The target is the molybdopterin biosynthesis protein MoaD from the Azotobacter group.

Target sequence: MPTLFVPAPFRKSVEDLSRLEVGAGSVSALLREVDTRYPGFNAQLHGPDGSVKKYIRIFVNGKDIKALDGMETALDTRDEVFIVSAMAGG

Starting antibody Fv (heavy chain H: and light chain L:, each numbered sequentially; target residues take no prefix): VH: EVKLEESGGGLVQPGGSMKLSCATSGFTFSEFDFDWVRQSPEKGLEWVAEIENLASGYATYYAESVKGRFTISRDDSKRRVYLQMNTLRAEDTGIYYCTGYLWSLYEVDYWGQGTLVTVSA VL: DVVMTQTPLSLPVSLGNQASISCRSSQSLDDGNGNNFLHWYLQKPGQSPKLLIYKASNRASGVPDRFSGSGSGTDFTLKISRVEAEDLGVYFCSQSYSYPVTFGSGTKLEIK

Predicted starting complex, target first:
Amino acid sequence: MPTLFVPAPFRKSVEDLSRLEVGAGSVSALLREVDTRYPGFNAQLHGPDGSVKKYIRIFVNGKDIKALDGMETALDTRDEVFIVSAMAGG
Amino acid sequence: EVKLEESGGGLVQPGGSMKLSCATSGFTFSEFDFDWVRQSPEKGLEWVAEIENLASGYATYYAESVKGRFTISRDDSKRRVYLQMNTLRAEDTGIYYCTGYLWSLYEVDYWGQGTLVTVSA
Amino acid sequence: DVVMTQTPLSLPVSLGNQASISCRSSQSLDDGNGNNFLHWYLQKPGQSPKLLIYKASNRASGVPDRFSGSGSGTDFTLKISRVEAEDLGVYFCSQSYSYPVTFGSGTKLEIK
């Protein structure tokens, strides 16, 4: 199953886990499955218009999904999905 | 020294078109995200558009008020950012600033001096 | 859209005195890890805005230590401990938490 790596700010919503294995064929499907398991998770990622918050980017195997197929980026069983927030100055 | 310089502003009639340019120097252009921000007495500072860096596939975002009419673009080989403005309206009048920053750090942003766009009959 | 409300809109102050400017957001700007995506700018007469404070409390490079930012969530404050003549201008808060980026209406600092 693909692995989702959860940044520190979001871990409270997923029982303090830093990573989750999630059976899904795409980034959008992975995020829906996580939100099903942990209601409210996706609200932390998206603004009112449904777009990802400006300080958040999502990577698959080290590449920003915006340079791939966006939310429809396909996932294989060994893929690593990272949610990253802009680094704090300090 | 980091430098951003806007050009291409001026007087244009409603329904007209205009292309702004932002010349940049003093940093690794491909790593920067860029925005256009405008300022008017009526609305103050208003974000217009963003184009993200190479690593993020040059993703673009637009304010709802300009979506479908404005196009942000960049030419990394020339170190320039552009704003193509079509179907201009009186409410698009203002000073247009080019801004640049590193998304991963976001500890500093750079603003040009602005270029005036006046949309009037 | 996140609405940014600044108070006061005009702030007359004597040189050497403290100035305090408030910014409130219609939504929390906290990322859940204590990072608040709230920024302060100064626009001096005839110039473009220049970053003073990023992420609520961090001074940008070259900004004097008489400027300090504080607050979290929805309530933020910019303080100038001893106002100097060069501090004249309009102060704006902004948020980069979500699209669209939004700005406060500004606070004009006036020297008495």

All structures and effects on binding described here are computational predictions, not measurements.

## Candidate 1: H:L105R and L:Y99F

The starting design is the first reference. Its H:L105, in CDR-H3, grazes M87, while L:Y99, in CDR-L3, rests against K54. This variant is predicted to perform far worse against the target than the reference. It yields no reliable complex, so either the added charge or the missing hydroxyl could be responsible.

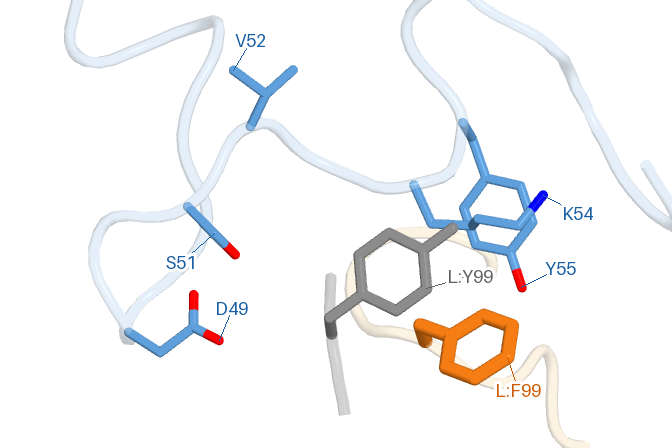
L:Y99F near D49, S51, K54 and Y55, with the old side chain in gray, the new one in orange and target residues in blue. In every panel, a dashed line is a polar contact in that particular model; a bond that most other predictions lack is treated as absent in the text.

## Candidate 2: H:E52N

H:E52, in CDR-H2, forms salt bridges with R57 and K66. Following H:E52N, the complex is predicted to be more stable, and this becomes the reference. The asparagine hydrogen-bonds to K66, as framework residue H:Y61 now does too. With H:D33 already paired with R57, a second acid may be unnecessary, and the shorter, neutral amide may let K66 settle between polar partners.

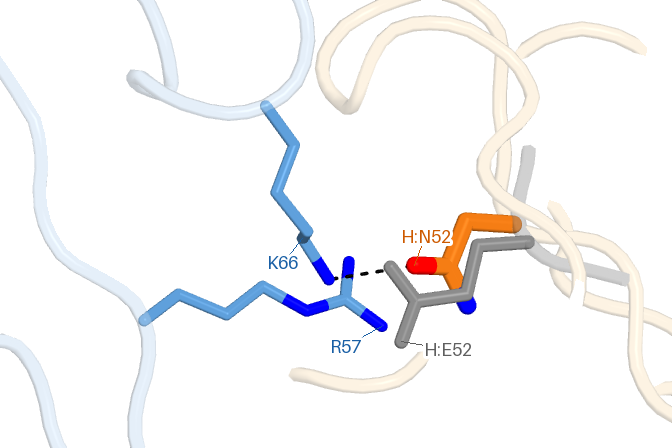
H:E52N with R57 and K66.

## Candidate 3: L:D31Y

L:D31, in CDR-L1, lies against P9 and Y55. The L:D31Y variant's affinity is estimated to be far lower than that of the reference. No credible pose emerges. Although tyrosine often packs well on proline and aromatic rings, it may be too large for the space the aspartate fills.

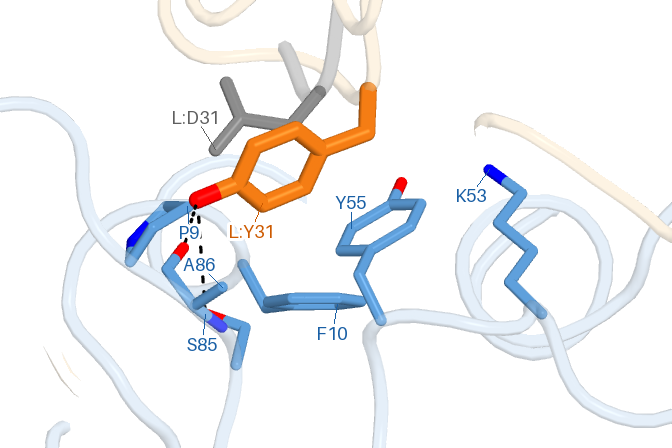
L:D31Y with P9, F10, K53 and Y55.

## Candidate 4: H:Y106P

H:Y106, in CDR-H3, has no consistent contact with the target. With H:Y106P introduced, predicted affinity holds steady, and the reference is kept. The proline rests against A88, near the target's C terminus. The aromatic ring appears dispensable, and the loop seems to tolerate proline's restricted backbone.

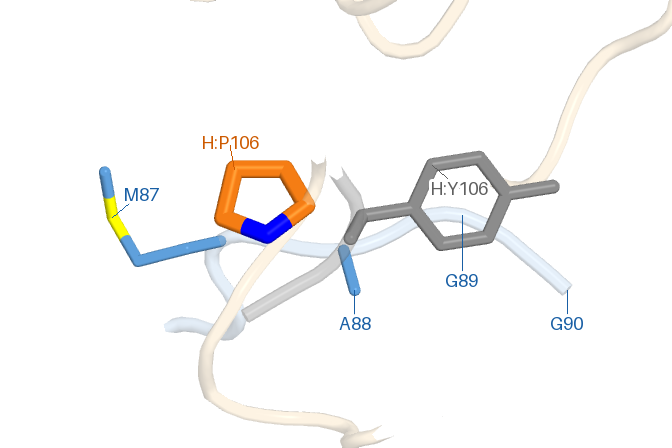
H:Y106P beside M87, A88, G89 and G90.

## Candidate 5: H:L102K and H:S104G

In CDR-H3, H:L102 makes no lasting target contact, and H:S104 shares a backbone hydrogen bond with M87. The pair seems to enhance predicted affinity, and both mutations enter the reference. The lysine also stays clear of the target, the glycine only brushes A86, M87 and A88, and H:W103 loses its contact with S85. These contacts do not explain the gain. Glycine might relax the loop, but neither mutation is tested alone.

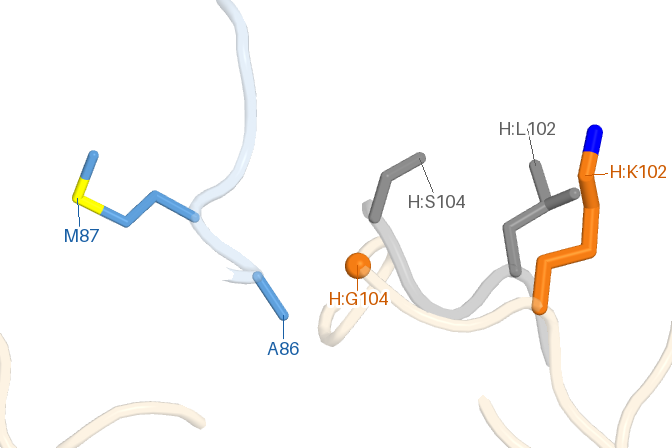
H:S104G and H:L102K with A86 and M87.

## Candidate 6: H:S56D and L:V101A

H:S56, in CDR-H2, hydrogen-bonds to R57 and D64, and L:V101, in CDR-L3, sits against K54. The variant performs far worse than the reference in the prediction, and its placement on the target is uncertain. A serine hydroxyl can serve both a basic and an acidic neighbor, whereas aspartate could repel D64. Alanine may also leave a gap beside K54.

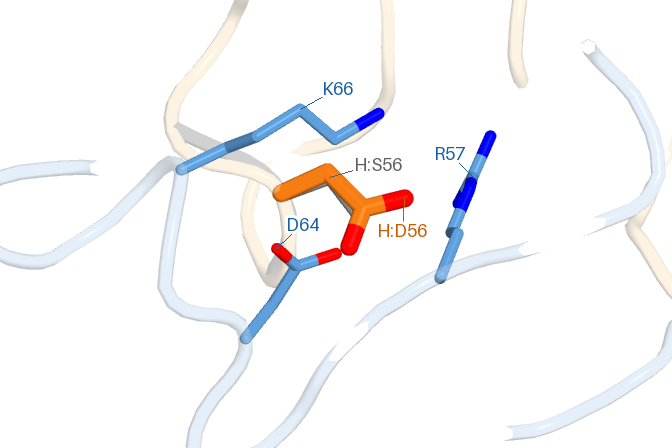
H:S56D overlaid on the reference pose, with R57, D64 and K66.

## Candidate 7: H:G104N and L:Y99V

H:G104 lightly touches A86, M87 and A88, and L:Y99 lies along K54. Following these mutations, the modelled complex is much less stable. The asparagine meets A86, but the valine hardly reaches K54, and both H:W103 and L:Y97 lose their hydrogen bonds to the K54 backbone. L:D31 also leaves P9. New contacts from H:S56 to D64 and from L:N33 to the P9 backbone apparently cannot offset the looser hold on K54, which either mutation could cause.

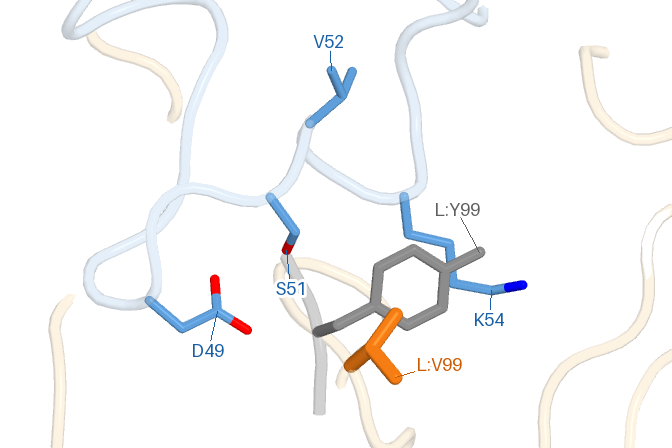
L:Y99V with D49, S51, V52 and K54.

## Candidate 8: H:S56M and H:W103I

H:S56 links R57 and D64. H:W103, in CDR-H3, hydrogen-bonds to the K54 backbone and covers Y55, I56, R57, V84 and A86. The variant's affinity is estimated to fall far below that of the reference, and no dependable complex is found. Isoleucine has neither the indole's breadth nor its NH donor, and methionine lacks serine's hydroxyl. Either loss could account for the result.

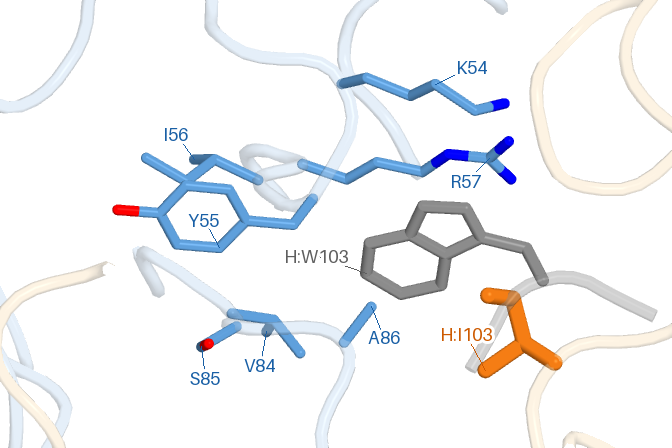
H:W103I overlaid on the reference pose, with K54, Y55, I56, R57, V84, S85 and A86.

## Candidate 9: H:Y106T and L:Y97F

In the current reference, H:Y106 contacts A86. L:Y97, in CDR-L3, packs against K53 and Y55 and hydrogen-bonds to K53 and, through its backbone, to K54. With these mutations introduced, predicted affinity falls. The phenylalanine keeps the packing but loses the hydrogen bonds, while the threonine meets M87 and A88. Elsewhere L:D31 leaves P9, and H:S56, L:N33 and L:K55 gain contacts. Since H:Y106 was replaceable earlier, the missing L:Y97 hydroxyl is the likelier cause.

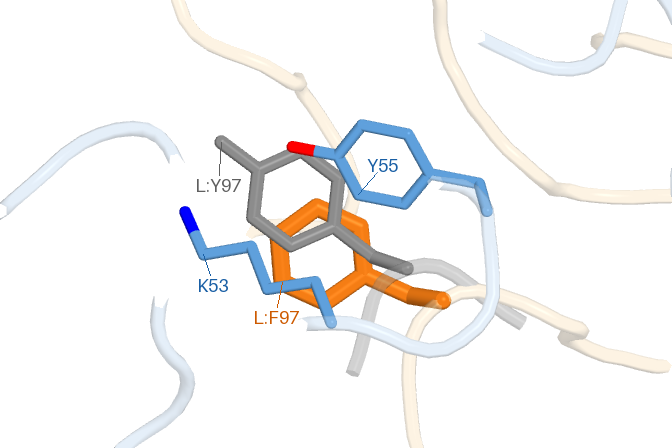
L:Y97F with K53 and Y55.

## Candidate 10: H:G57M, L:G32M and L:N33S

H:G57, in CDR-H2, skims K66 and A67. In CDR-L1, L:G32 skims P9 and K12, and L:N33 rests on P9. Together the mutations seem to diminish predicted affinity sharply, leaving no trustworthy pose. Glycines often permit tight turns and close approach, so methionines could distort these loops or crowd the target, though the serine may contribute too.

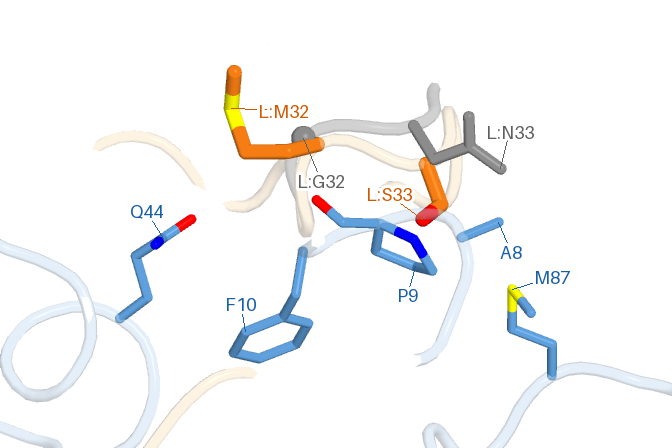
L:N33S and L:G32M overlaid on the reference pose, with A8, P9, F10, Q44 and M87.

## Candidate 11: H:L105I, H:Y106P and L:N33D

H:L105 has no regular target contact, H:Y106 touches A86, and L:N33 touches P9. The variant is predicted to perform on par with the reference, which stays. Neither new heavy-chain residue engages the target consistently, although H:W103 regains S85 and L:F37 reaches M87. The aspartate still lies on P9, suggesting that this contact depends more on shape than on charge.

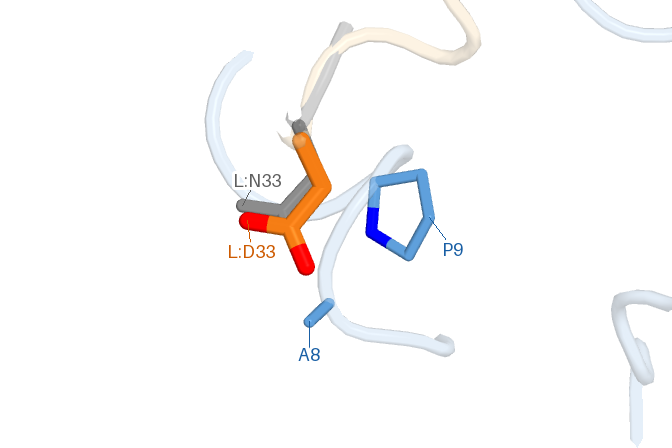
L:N33D with A8 and P9.

## Candidate 12: H:D33F and H:Y106A

H:D33, in CDR-H1, forms a salt bridge with R57, and H:Y106 lies against A86. Following these mutations, the complex is predicted to be far less stable, with no well-defined pose. Phenylalanine adds bulk and removes the countercharge for R57. That is the more plausible cause, as H:Y106 has been exchanged before without penalty.

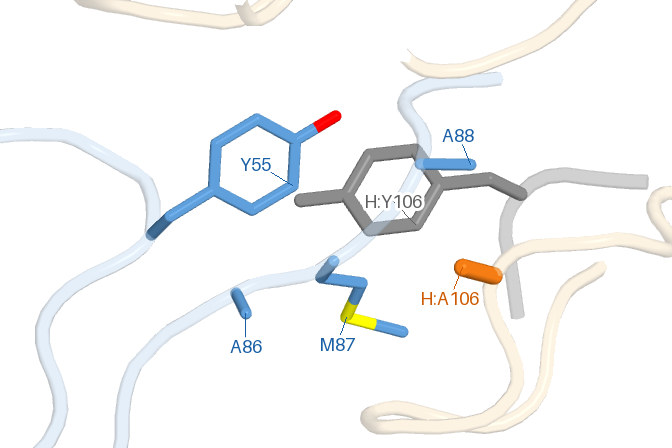
H:Y106A with Y55, A86, M87 and A88.

## Candidate 13: L:S96Y

L:S96, in CDR-L3, is one of the residues lining K54. The L:S96Y variant's affinity is estimated to be lower than that of the reference. The tyrosine still contacts K54 and gains no other partner, so the contacts give no clear explanation. A large ring may crowd the space around the lysine.

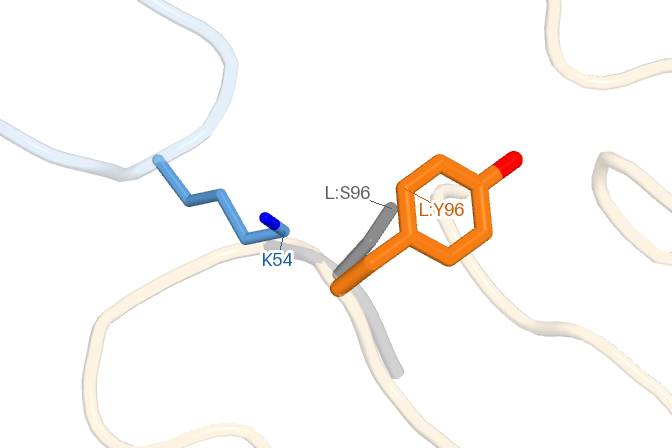
L:S96Y with K54.

## Candidate 14: H:Y101G, H:Y106P and L:Q27L

H:Y101, in CDR-H3, hydrogen-bonds to K54, H:Y106 contacts A86, and L:Q27, in CDR-L1, grazes P48. With these mutations introduced, predicted affinity rises, and all three pass into the reference. The glycine has no stable target contact, the proline just reaches M87, and the leucine still only grazes P48. H:W103 recovers S85, while L:D31 loses P9. Glycine and proline may together reshape CDR-H3 and seat the tryptophan better, but no single mutation can be credited. H:Y106P alone made little difference on an earlier reference.

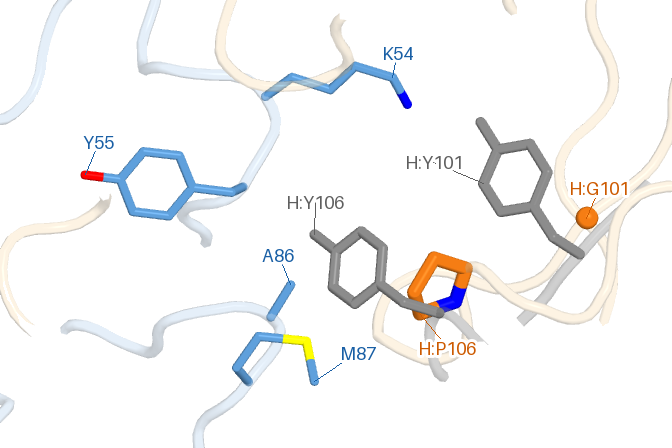
H:Y106P and H:Y101G with K54, Y55, A86 and M87.

## Candidate 15: H:D33Y and H:S56R

H:D33 pairs with the charge of R57, and H:S56 hydrogen-bonds to R57 and D64. The mutations seem to reduce predicted affinity greatly, and the binder finds no convincing position. Together they remove an acid and add a long, basic side chain near R57 and K66, so repulsion and crowding are both plausible.

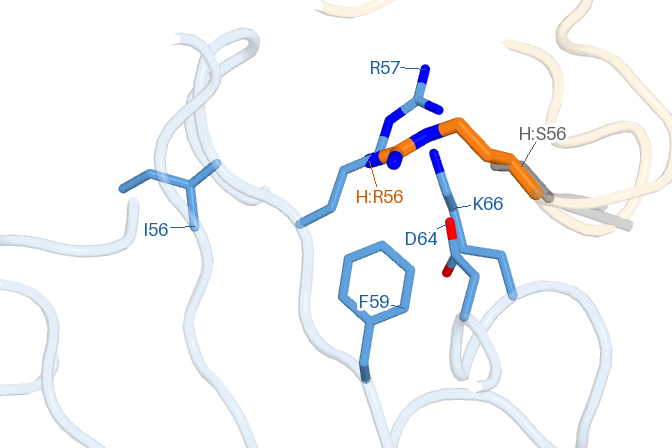
H:S56R overlaid on the reference pose, with I56, R57, F59, D64 and K66.

## Candidate 16: H:D33Q, L:S96W and L:Y97V

H:D33 is salt-bridged to R57, L:S96 lines K54, and L:Y97 engages K53, K54 and Y55. Against the target, the variant is expected to perform far worse than the reference. Glutamine keeps only a hydrogen bond to R57, and tryptophan still touches K54. Valine retains Y55 and the backbone bond to K54 but loses K53. The lost charge, the added bulk and the lost K53 contact may all contribute, in line with earlier candidates.

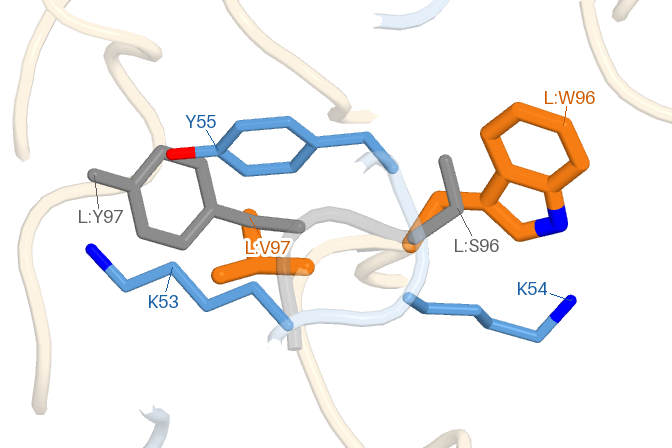
L:Y97V and L:S96W with K53, K54 and Y55.

## Candidate 17: H:L54W, L:Y99T and L:V101I

H:L54, in CDR-H2, brushes A67, while L:Y99 and L:V101 both lie against K54. Following these mutations, the computed complex is much less stable. The tryptophan still only brushes A67, and the threonine makes glancing contact with D49, S51 and K54. The isoleucine stays on K54, but L:S96 loses it, while H:S56 picks up K66. Poorer enclosure of K54 is a likely reason.

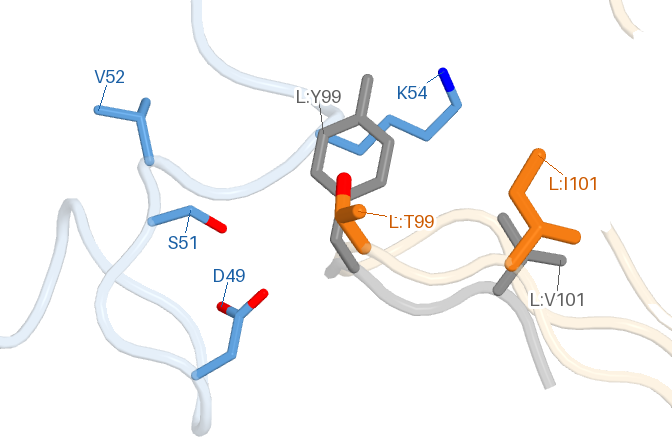
L:Y99T and L:V101I with D49, S51, V52 and K54.

## What the predictions favor

The best design is candidate 14, which carries H:E52N, H:Y101G, H:L102K, H:S104G, H:Y106P and L:Q27L. It has a confidently modelled interface and is predicted to bind far better than the start.

Final design: VH: EVKLEESGGGLVQPGGSMKLSCATSGFTFSEFDFDWVRQSPEKGLEWVAEINNLASGYATYYAESVKGRFTISRDDSKRRVYLQMNTLRAEDTGIYYCTGGKWGLPEVDYWGQGTLVTVSA VL: DVVMTQTPLSLPVSLGNQASISCRSSLSLDDGNGNNFLHWYLQKPGQSPKLLIYKASNRASGVPDRFSGSGSGTDFTLKISRVEAEDLGVYFCSQSYSYPVTFGSGTKLEIK

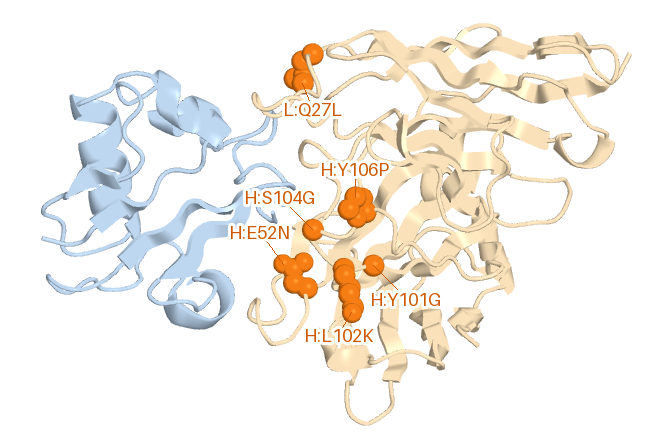
The final complex, with the target in pale blue, the binder in pale orange and side chains that differ from the start as orange spheres.

The predictions favor a binder built around the target's K53 to R57 segment. H:W103 supplies a broad aromatic face for Y55 to R57 and V84 to A86, plus a hydrogen bond to the K54 backbone. K54 pairs with the acid H:E50 and is enclosed by a small L:S96, an aromatic L:Y99 and an aliphatic L:V101. L:Y97 offers K53 both a ring and a hydroxyl, and L:F37 covers Y55, A86 and M87.

Around R57, D64 and K66, the preference is for an acid at H:D33, a small hydroxyl at H:S56, and neutral hydrogen-bonding partners at H:N52 and H:Y61. CDR-H3 has more freedom on either side of its tryptophan, where glycine and proline feature in the improved designs.

Extra bulk at L:D31 or L:S96 is best avoided, since each lowers predicted affinity on its own. Every candidate replacing H:D33, H:S56, H:W103, L:Y97, L:Y99 or L:V101 also fares worse, as does the one filling in H:G57 and L:G32. Those mutations always come with others, so the case for keeping each individual residue is less certain.